A binder for this site on a helix-turn-helix transcriptional regulator from Streptomycetaceae faced a mixed chemical problem. The surface set a tryptophan and several valines among arginines, an aspartate and neutral polar side chains. Covering nonpolar groups is generally favorable, but it can also strip water from their charged and polar neighbors, which then need new partners.

The target sequence, possibly one domain of the protein, was: MIDVTKKHVLRLAQVRAALVSGEARQLRVAAHLSVSEVASECGVDQSTIWRWENGVRTPRGKTALIYGEIIQSLRKQAAPAAKRESA

The starting design was a minibinder of 92 residues: PASRKEYLKAAKAVRKAGKIIRKKIKTADGESRKKLKIQLKDSKILLAQLRRAAREGGPETLAEILRNIYNFMRLFASKAEARRFVRENVLQ

A model of the two together, with the target as the first chain:
Amino acid sequence: MIDVTKKHVLRLAQVRAALVSGEARQLRVAAHLSVSEVASECGVDQSTIWRWENGVRTPRGKTALIYGEIIQSLRKQAAPAAKRESA
Amino acid sequence: PASRKEYLKAAKAVRKAGKIIRKKIKTADGESRKKLKIQLKDSKILLAQLRRAAREGGPETLAEILRNIYNFMRLFASKAEARRFVRENVLQ
């Protein structure tokens, strides 16, 4: 089990770090996505997204990985080099 | 980032939200009551986080705090109730 999930553990660590830093919430807000819309995409109740973003519950399982993919996609969309000062 | 005063005002608002949840628990049953009890526990955690941020500083802007409290209220209150709550208890 642990060996099968090593790739998943790294993805969980990444999404958990983005939640702890506040980056995940900032990316969601910048994309004009509600808590409810993200929850629907992940197949969870909106209270789950709220709890994750506020550090009340640690994300785990398949739904957390789906959430992590959404956040990663938003991160890629939010940081085009042309929109930063020197890039 | 939000000031100490802004964090303390947000904390007082979340304490009020906890009182609203307790009132709703009195008339709720079954799964609604169970869900509200979890949300009451969540409000106590959020309260502690805001009080800690008031003492130690935190990274959130006031706008981020307001949005978070609005989203918390929406877990158990209508859109209109949540907007009114934030306007009356955090902005004022």

All structures and binding effects described here came from model predictions, and experiments might show something different.

The binder met the target with its second and third helices. From helix 2, K35 formed a salt bridge with target D45, D42 lay against target W50 and paired with R51, I45 touched target V56, L46 rested on W50, and Q49 hydrogen-bonded to the target backbone at N54. From helix 3, R67 lay on target V29, N68 hydrogen-bonded to target R25, W50 and N54, and N71 touched target V35. Binder F72 and L75 both met W50, with L75 also covering target Q46 and S47. Each mutant was compared with the parent sequence, meaning the best design up to that point.

The mutation I38E, in binder helix 2, was predicted to improve binding. Isoleucine had only grazed target R51, and glutamate did the same in this model. A negative charge near an arginine may have offered some electrostatic benefit, although the direct contacts did not explain the gain. I38E was carried forward.

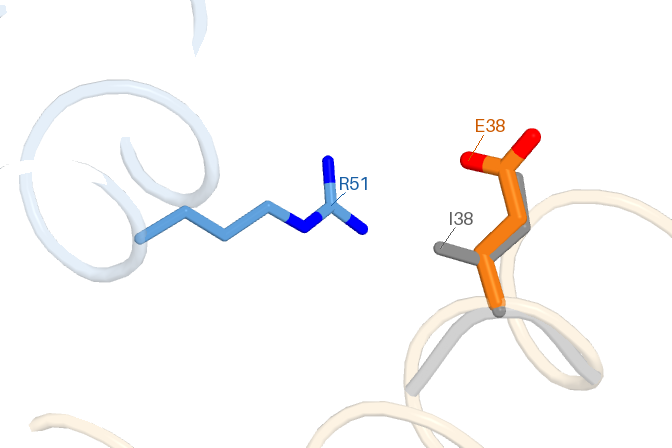
The binder mutation I38E is shown beside target R51, with the old side chain in gray, the new one in orange and the target residue in blue. These views use one predicted model apiece and draw its polar contacts as dashes; some don't hold up in repeat predictions, and the text doesn't count them.

F72I, in helix 3, was predicted to impair binding severely. Phenylalanine had rested against target W50, whereas the isoleucine mutant could not be placed on the target with confidence. A shorter, beta-branched side chain was presumably a poor substitute for a flat ring next to the indole. The parent sequence kept F72.

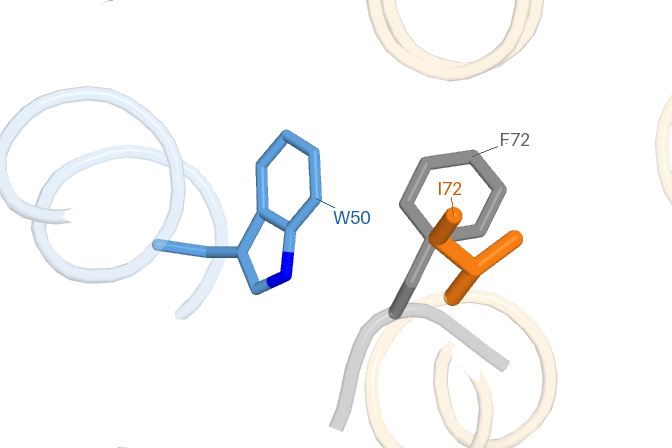
F72I is shown with target W50, the mutant overlaid on the parent's pose.

The E31K mutant, altered in helix 2, outperformed the parent sequence in silico. Neither glutamate nor lysine made a persistent contact with the target, so the interface offered no direct explanation. The charge reversal might have acted through longer-range electrostatics or on the binder's own helix. E31K joined I38E in the parent sequence.

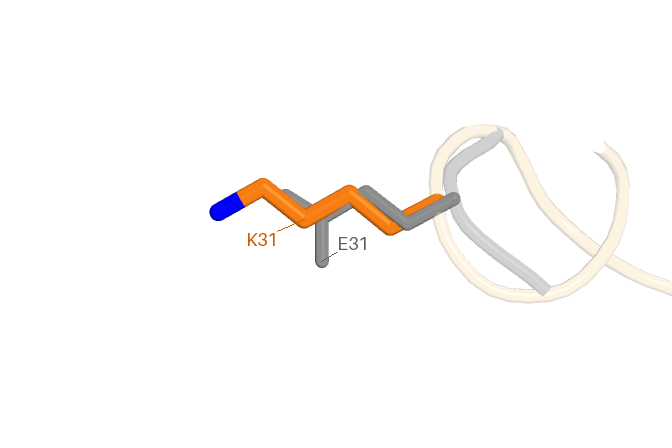
E31K is shown on the binder, with no target residue near enough to be drawn.

With R67V in helix 3, the binder was predicted to bind much more weakly. Arginine had lain against target V29, but valine kept no stable contact with the target. Although valine is the more hydrophobic residue, it probably lacked the reach to meet V29, and its branching is also less favorable in a helix. The mutation was dropped.

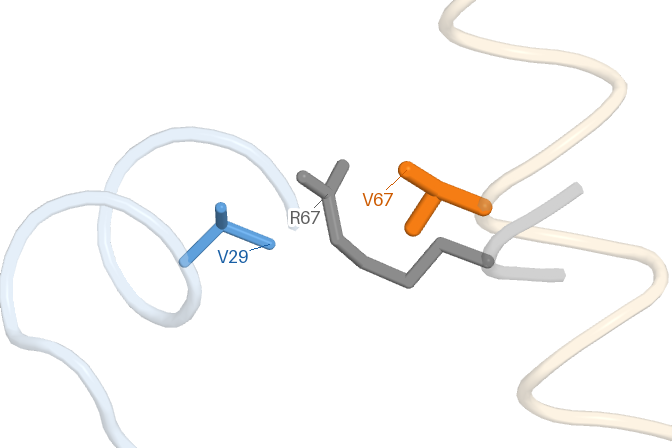
R67V is shown with target V29.

N71D, one turn farther along helix 3, was predicted to tighten binding. Aspartate preserved the contact that asparagine had made with target V35 and added a salt bridge to target R28. The likely advantage was a complementary charge delivered with almost no change in shape. Elsewhere, binder Q39 and E64 gained hydrogen bonds to target S47 and Q26, respectively, while binder N68 lost a backbone hydrogen bond with W50 and binder R67 came close to the like charge of R28. The parent sequence now carried I38E, E31K and N71D.

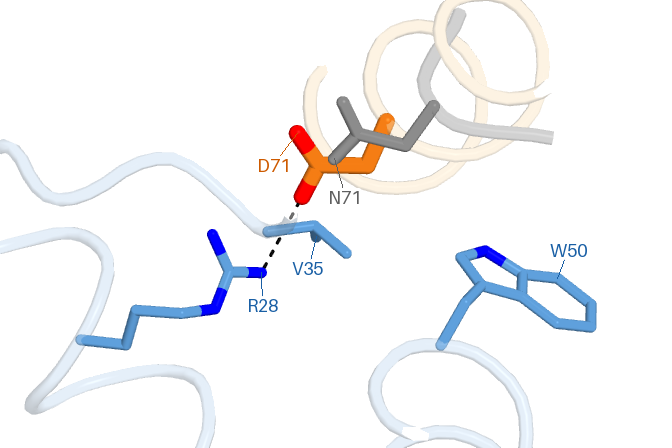
N71D is shown among target R28, V35 and W50.

The helix 3 mutant F72T underperformed in silico by a wide margin. Where the parent had held its phenyl ring against target W50, the mutant yielded no reliable binding arrangement. Small and partly polar, threonine probably could not supply the surface that the tryptophan needed. F72 was retained.

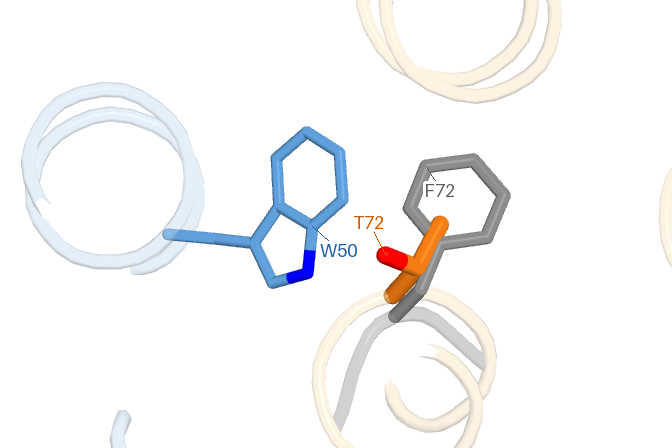
F72T is shown with target W50, the mutant superimposed on the parent's pose.

L75G, also in helix 3, was predicted to impair binding. Leucine had covered target Q46, S47 and W50, while glycine only brushed Q46 and S47. Backbone hydrogen bonds appeared between binder N68 and target W50 and between binder R74 and target Q46, and the bond from binder E64 to Q26 disappeared. The new bonds apparently did not repay the loss of nonpolar packing, and glycine may also have loosened the helix. Leucine stayed.

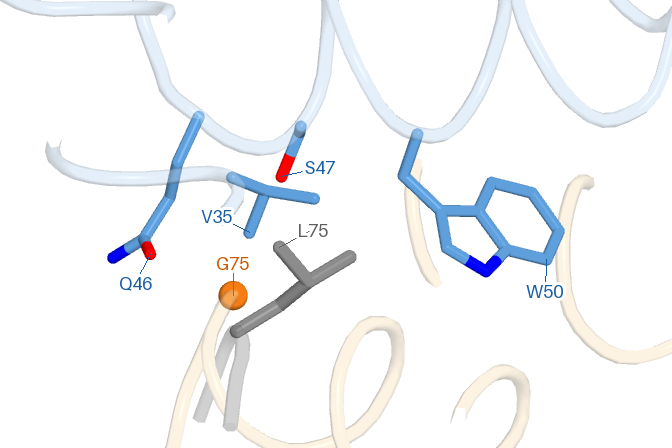
L75G is shown with target V35, Q46, S47 and W50.

G57R, in a binder loop, left predicted binding essentially unchanged. Neither residue engaged the target in a sustained way, which suggested that the added bulk and charge had found no partner there. The mutation was not adopted.

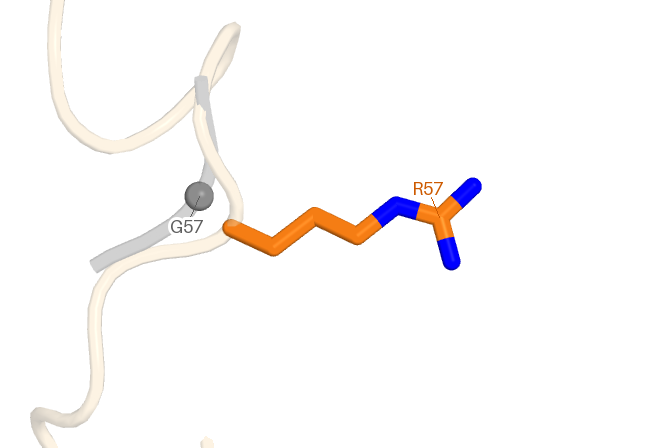
G57R is shown on the binder, with no target residue close enough to appear.

The D42E mutant, changed in helix 2, was predicted to bind far more weakly. Like aspartate, glutamate lay against target W50 and R51 and formed a salt bridge with R51, although the hydrogen bond from binder Q39 to target S47 was lost. These contacts did not account for so large a penalty. One possibility was that the extra methylene preserved the ion pair only at the cost of strain in a closely fitted spot. The parent sequence kept D42.

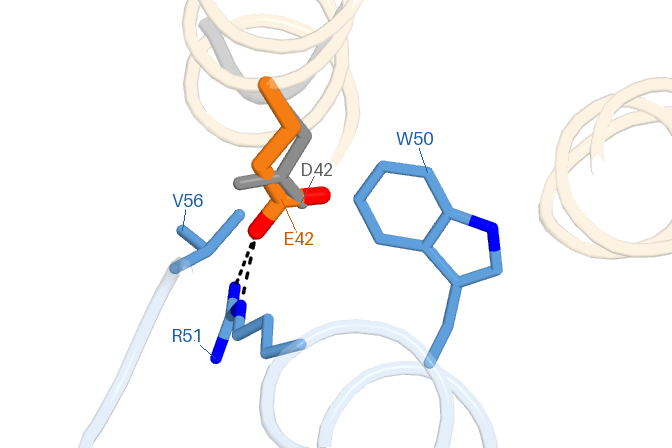
D42E is shown with target W50, R51 and V56.

D71W, in helix 3, underperformed the parent sequence in silico. Tryptophan spread across target S34, V35 and S36 but gave up the salt bridge to R28. The hydrogen bonds from binder Q39 and E64 were also lost, while binder N68 regained its backbone bond with W50 and binder R67 no longer sat near R28. Broader packing appeared to be worth less here than a charge matched to the target's arginine. D71 remained.

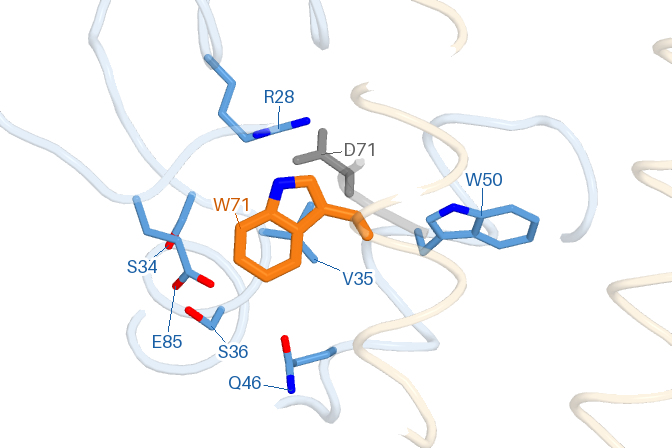
D71W is shown with nearby target residues, including R28, S34, V35 and S36.

The helix 3 mutation L75T was predicted to weaken binding. Threonine touched target Q46, S47 and W50, just as leucine had, so the identity of the partners did not explain the decline. A smaller, more polar side chain plausibly covered them less well, and threonine is also a poorer helix former. The parent sequence was unchanged.

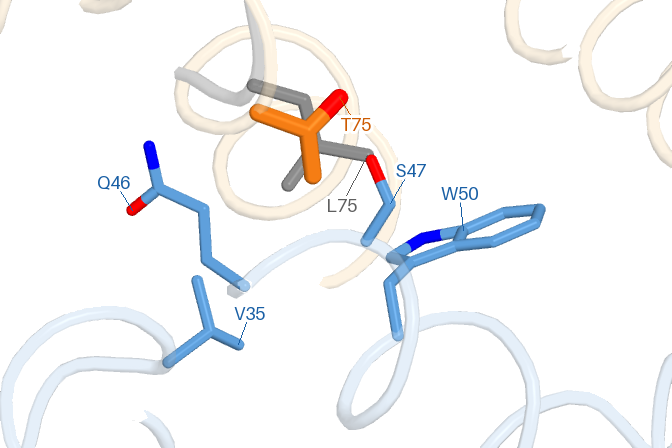
L75T is shown beside target V35, Q46, S47 and W50.

For F72H in helix 3, the prediction was a large impairment of binding. Histidine made only glancing contact with target W50, and the binder shifted on the target. Binder Q39 lost its hydrogen bond to S47, and binder R67 lost both its proximity to R28 and a hydrogen bond that it had made in the parent to the target backbone at L33. Aromaticity alone seemed insufficient when the ring was smaller and more polar. The mutant was set aside.

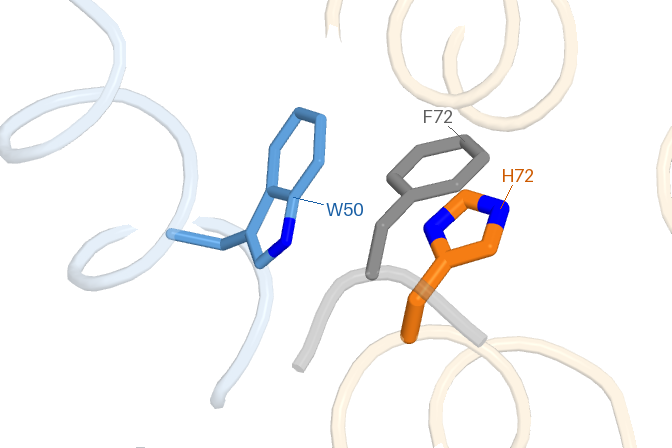
F72H is shown next to target W50.

R67Q, in helix 3, performed about as well as the parent sequence in silico. Glutamine maintained the contact with target V29, while shedding both the hydrogen bond to the L33 backbone and the close approach to positively charged R28, changes that may have offset each other. Together with the valine mutant, made in an earlier parent, this suggested that reaching V29 mattered more than carrying a charge. R67 was kept.

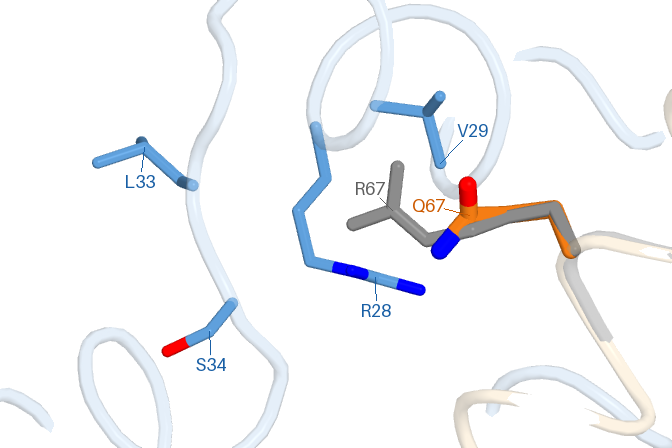
R67Q is shown with target R28, V29, L33 and S34.

Q39F, in helix 2, was predicted to have little effect on binding. Glutamine had hydrogen-bonded to target S47, and phenylalanine leaned against the same residue instead. Either the new packing compensated for the bond, or the bond had contributed little. The parent sequence retained Q39.

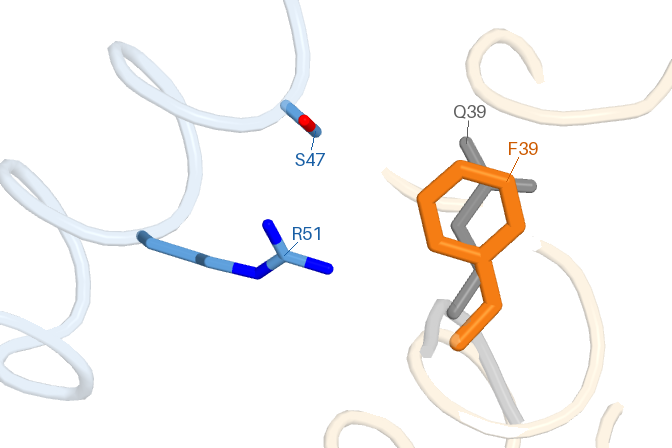
Q39F is shown with target S47 and R51.

The L75Y mutant, altered in helix 3, was predicted to bind much more weakly. Tyrosine still met target S47 and W50 and added a hydrogen bond to the S47 backbone, but it lost leucine's contact with Q46. Binder E60 gained a salt bridge to target R25, whereas binder N68 lost its hydrogen bond to R25 and binder Q39 lost its bond to S47. Such scattered changes suggested that the larger ring fitted only by disturbing the rest of the interface. L75 was kept.

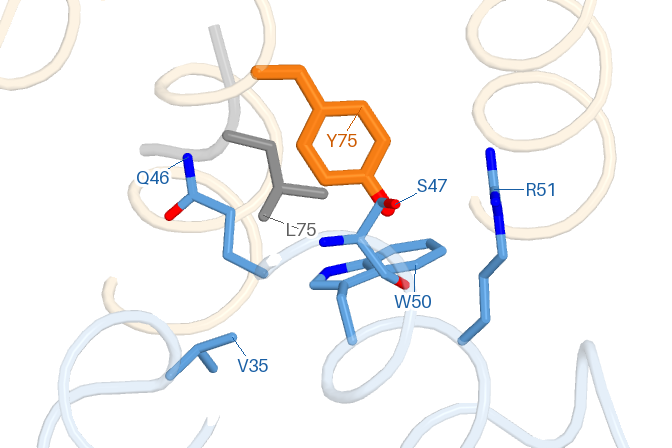
L75Y is shown among target V35, Q46, S47, W50 and R51.

F72L, in helix 3, greatly underperformed in silico. Leucine still lay against target W50, so a simple loss of contact was not the cause. Taken with the isoleucine, threonine and histidine mutants, the result implied a need for a side chain that was at once broad, flat and nonpolar. The mutation was not carried forward.

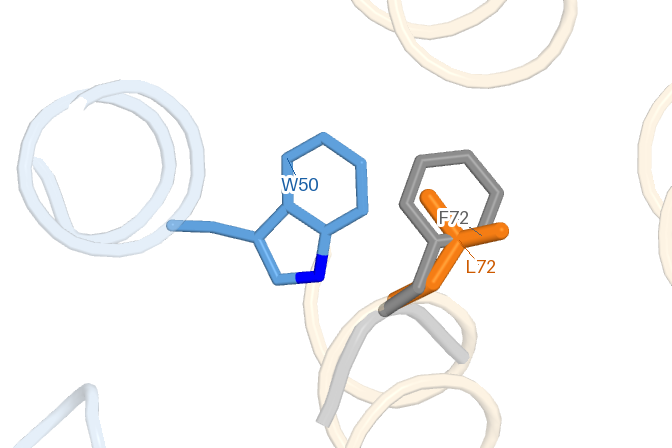
F72L is shown with target W50.

The best design overall combined E31K, I38E and N71D: PASRKEYLKAAKAVRKAGKIIRKKIKTADGKSRKKLKEQLKDSKILLAQLRRAAREGGPETLAEILRNIYDFMRLFASKAEARRFVRENVLQ

It was predicted to bind far more tightly than the starting design, and its interface was modelled with confidence. In this complex, binder E38 formed a salt bridge with target R51, which it had only grazed when first introduced.

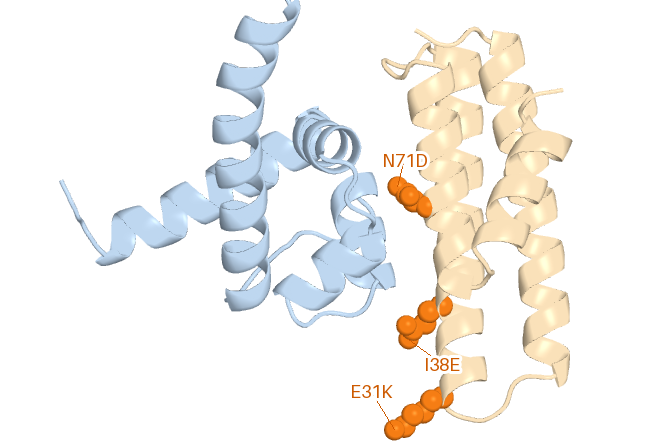
The whole final complex is shown with the target in pale blue, the binder in pale orange and the side chains that differ from the start as orange spheres.

For this target, the predictions favored closely fitted nonpolar packing around W50, flanked by carboxylates facing the arginines. The packing called for phenylalanine at binder position 72 and leucine at 75. The charged flanks were best served by aspartate at 42 and glutamate at 38, both toward target R51, and by aspartate at 71 toward target R28. Binder position 67 appeared to need enough length to reach target V29, which arginine and glutamine both supplied, and lysine was preferred to glutamate at 31 for no reason evident in the contacts. Binder K35, I45, L46, Q49, E64 and N68 also met the target but were not varied, while positions 39 and 57 tolerated the substitutions tried.

The predictions disfavored aliphatic or polar replacements at 72, smaller residues or a bulky tyrosine at 75, the longer acid at 42, a short branched side chain at 67, and the exchange of charge for bulk at 71. At 42, 72 and 75, touching the same target residues was not enough, and predicted binding appeared to depend on the size and shape of the side chain making the contact.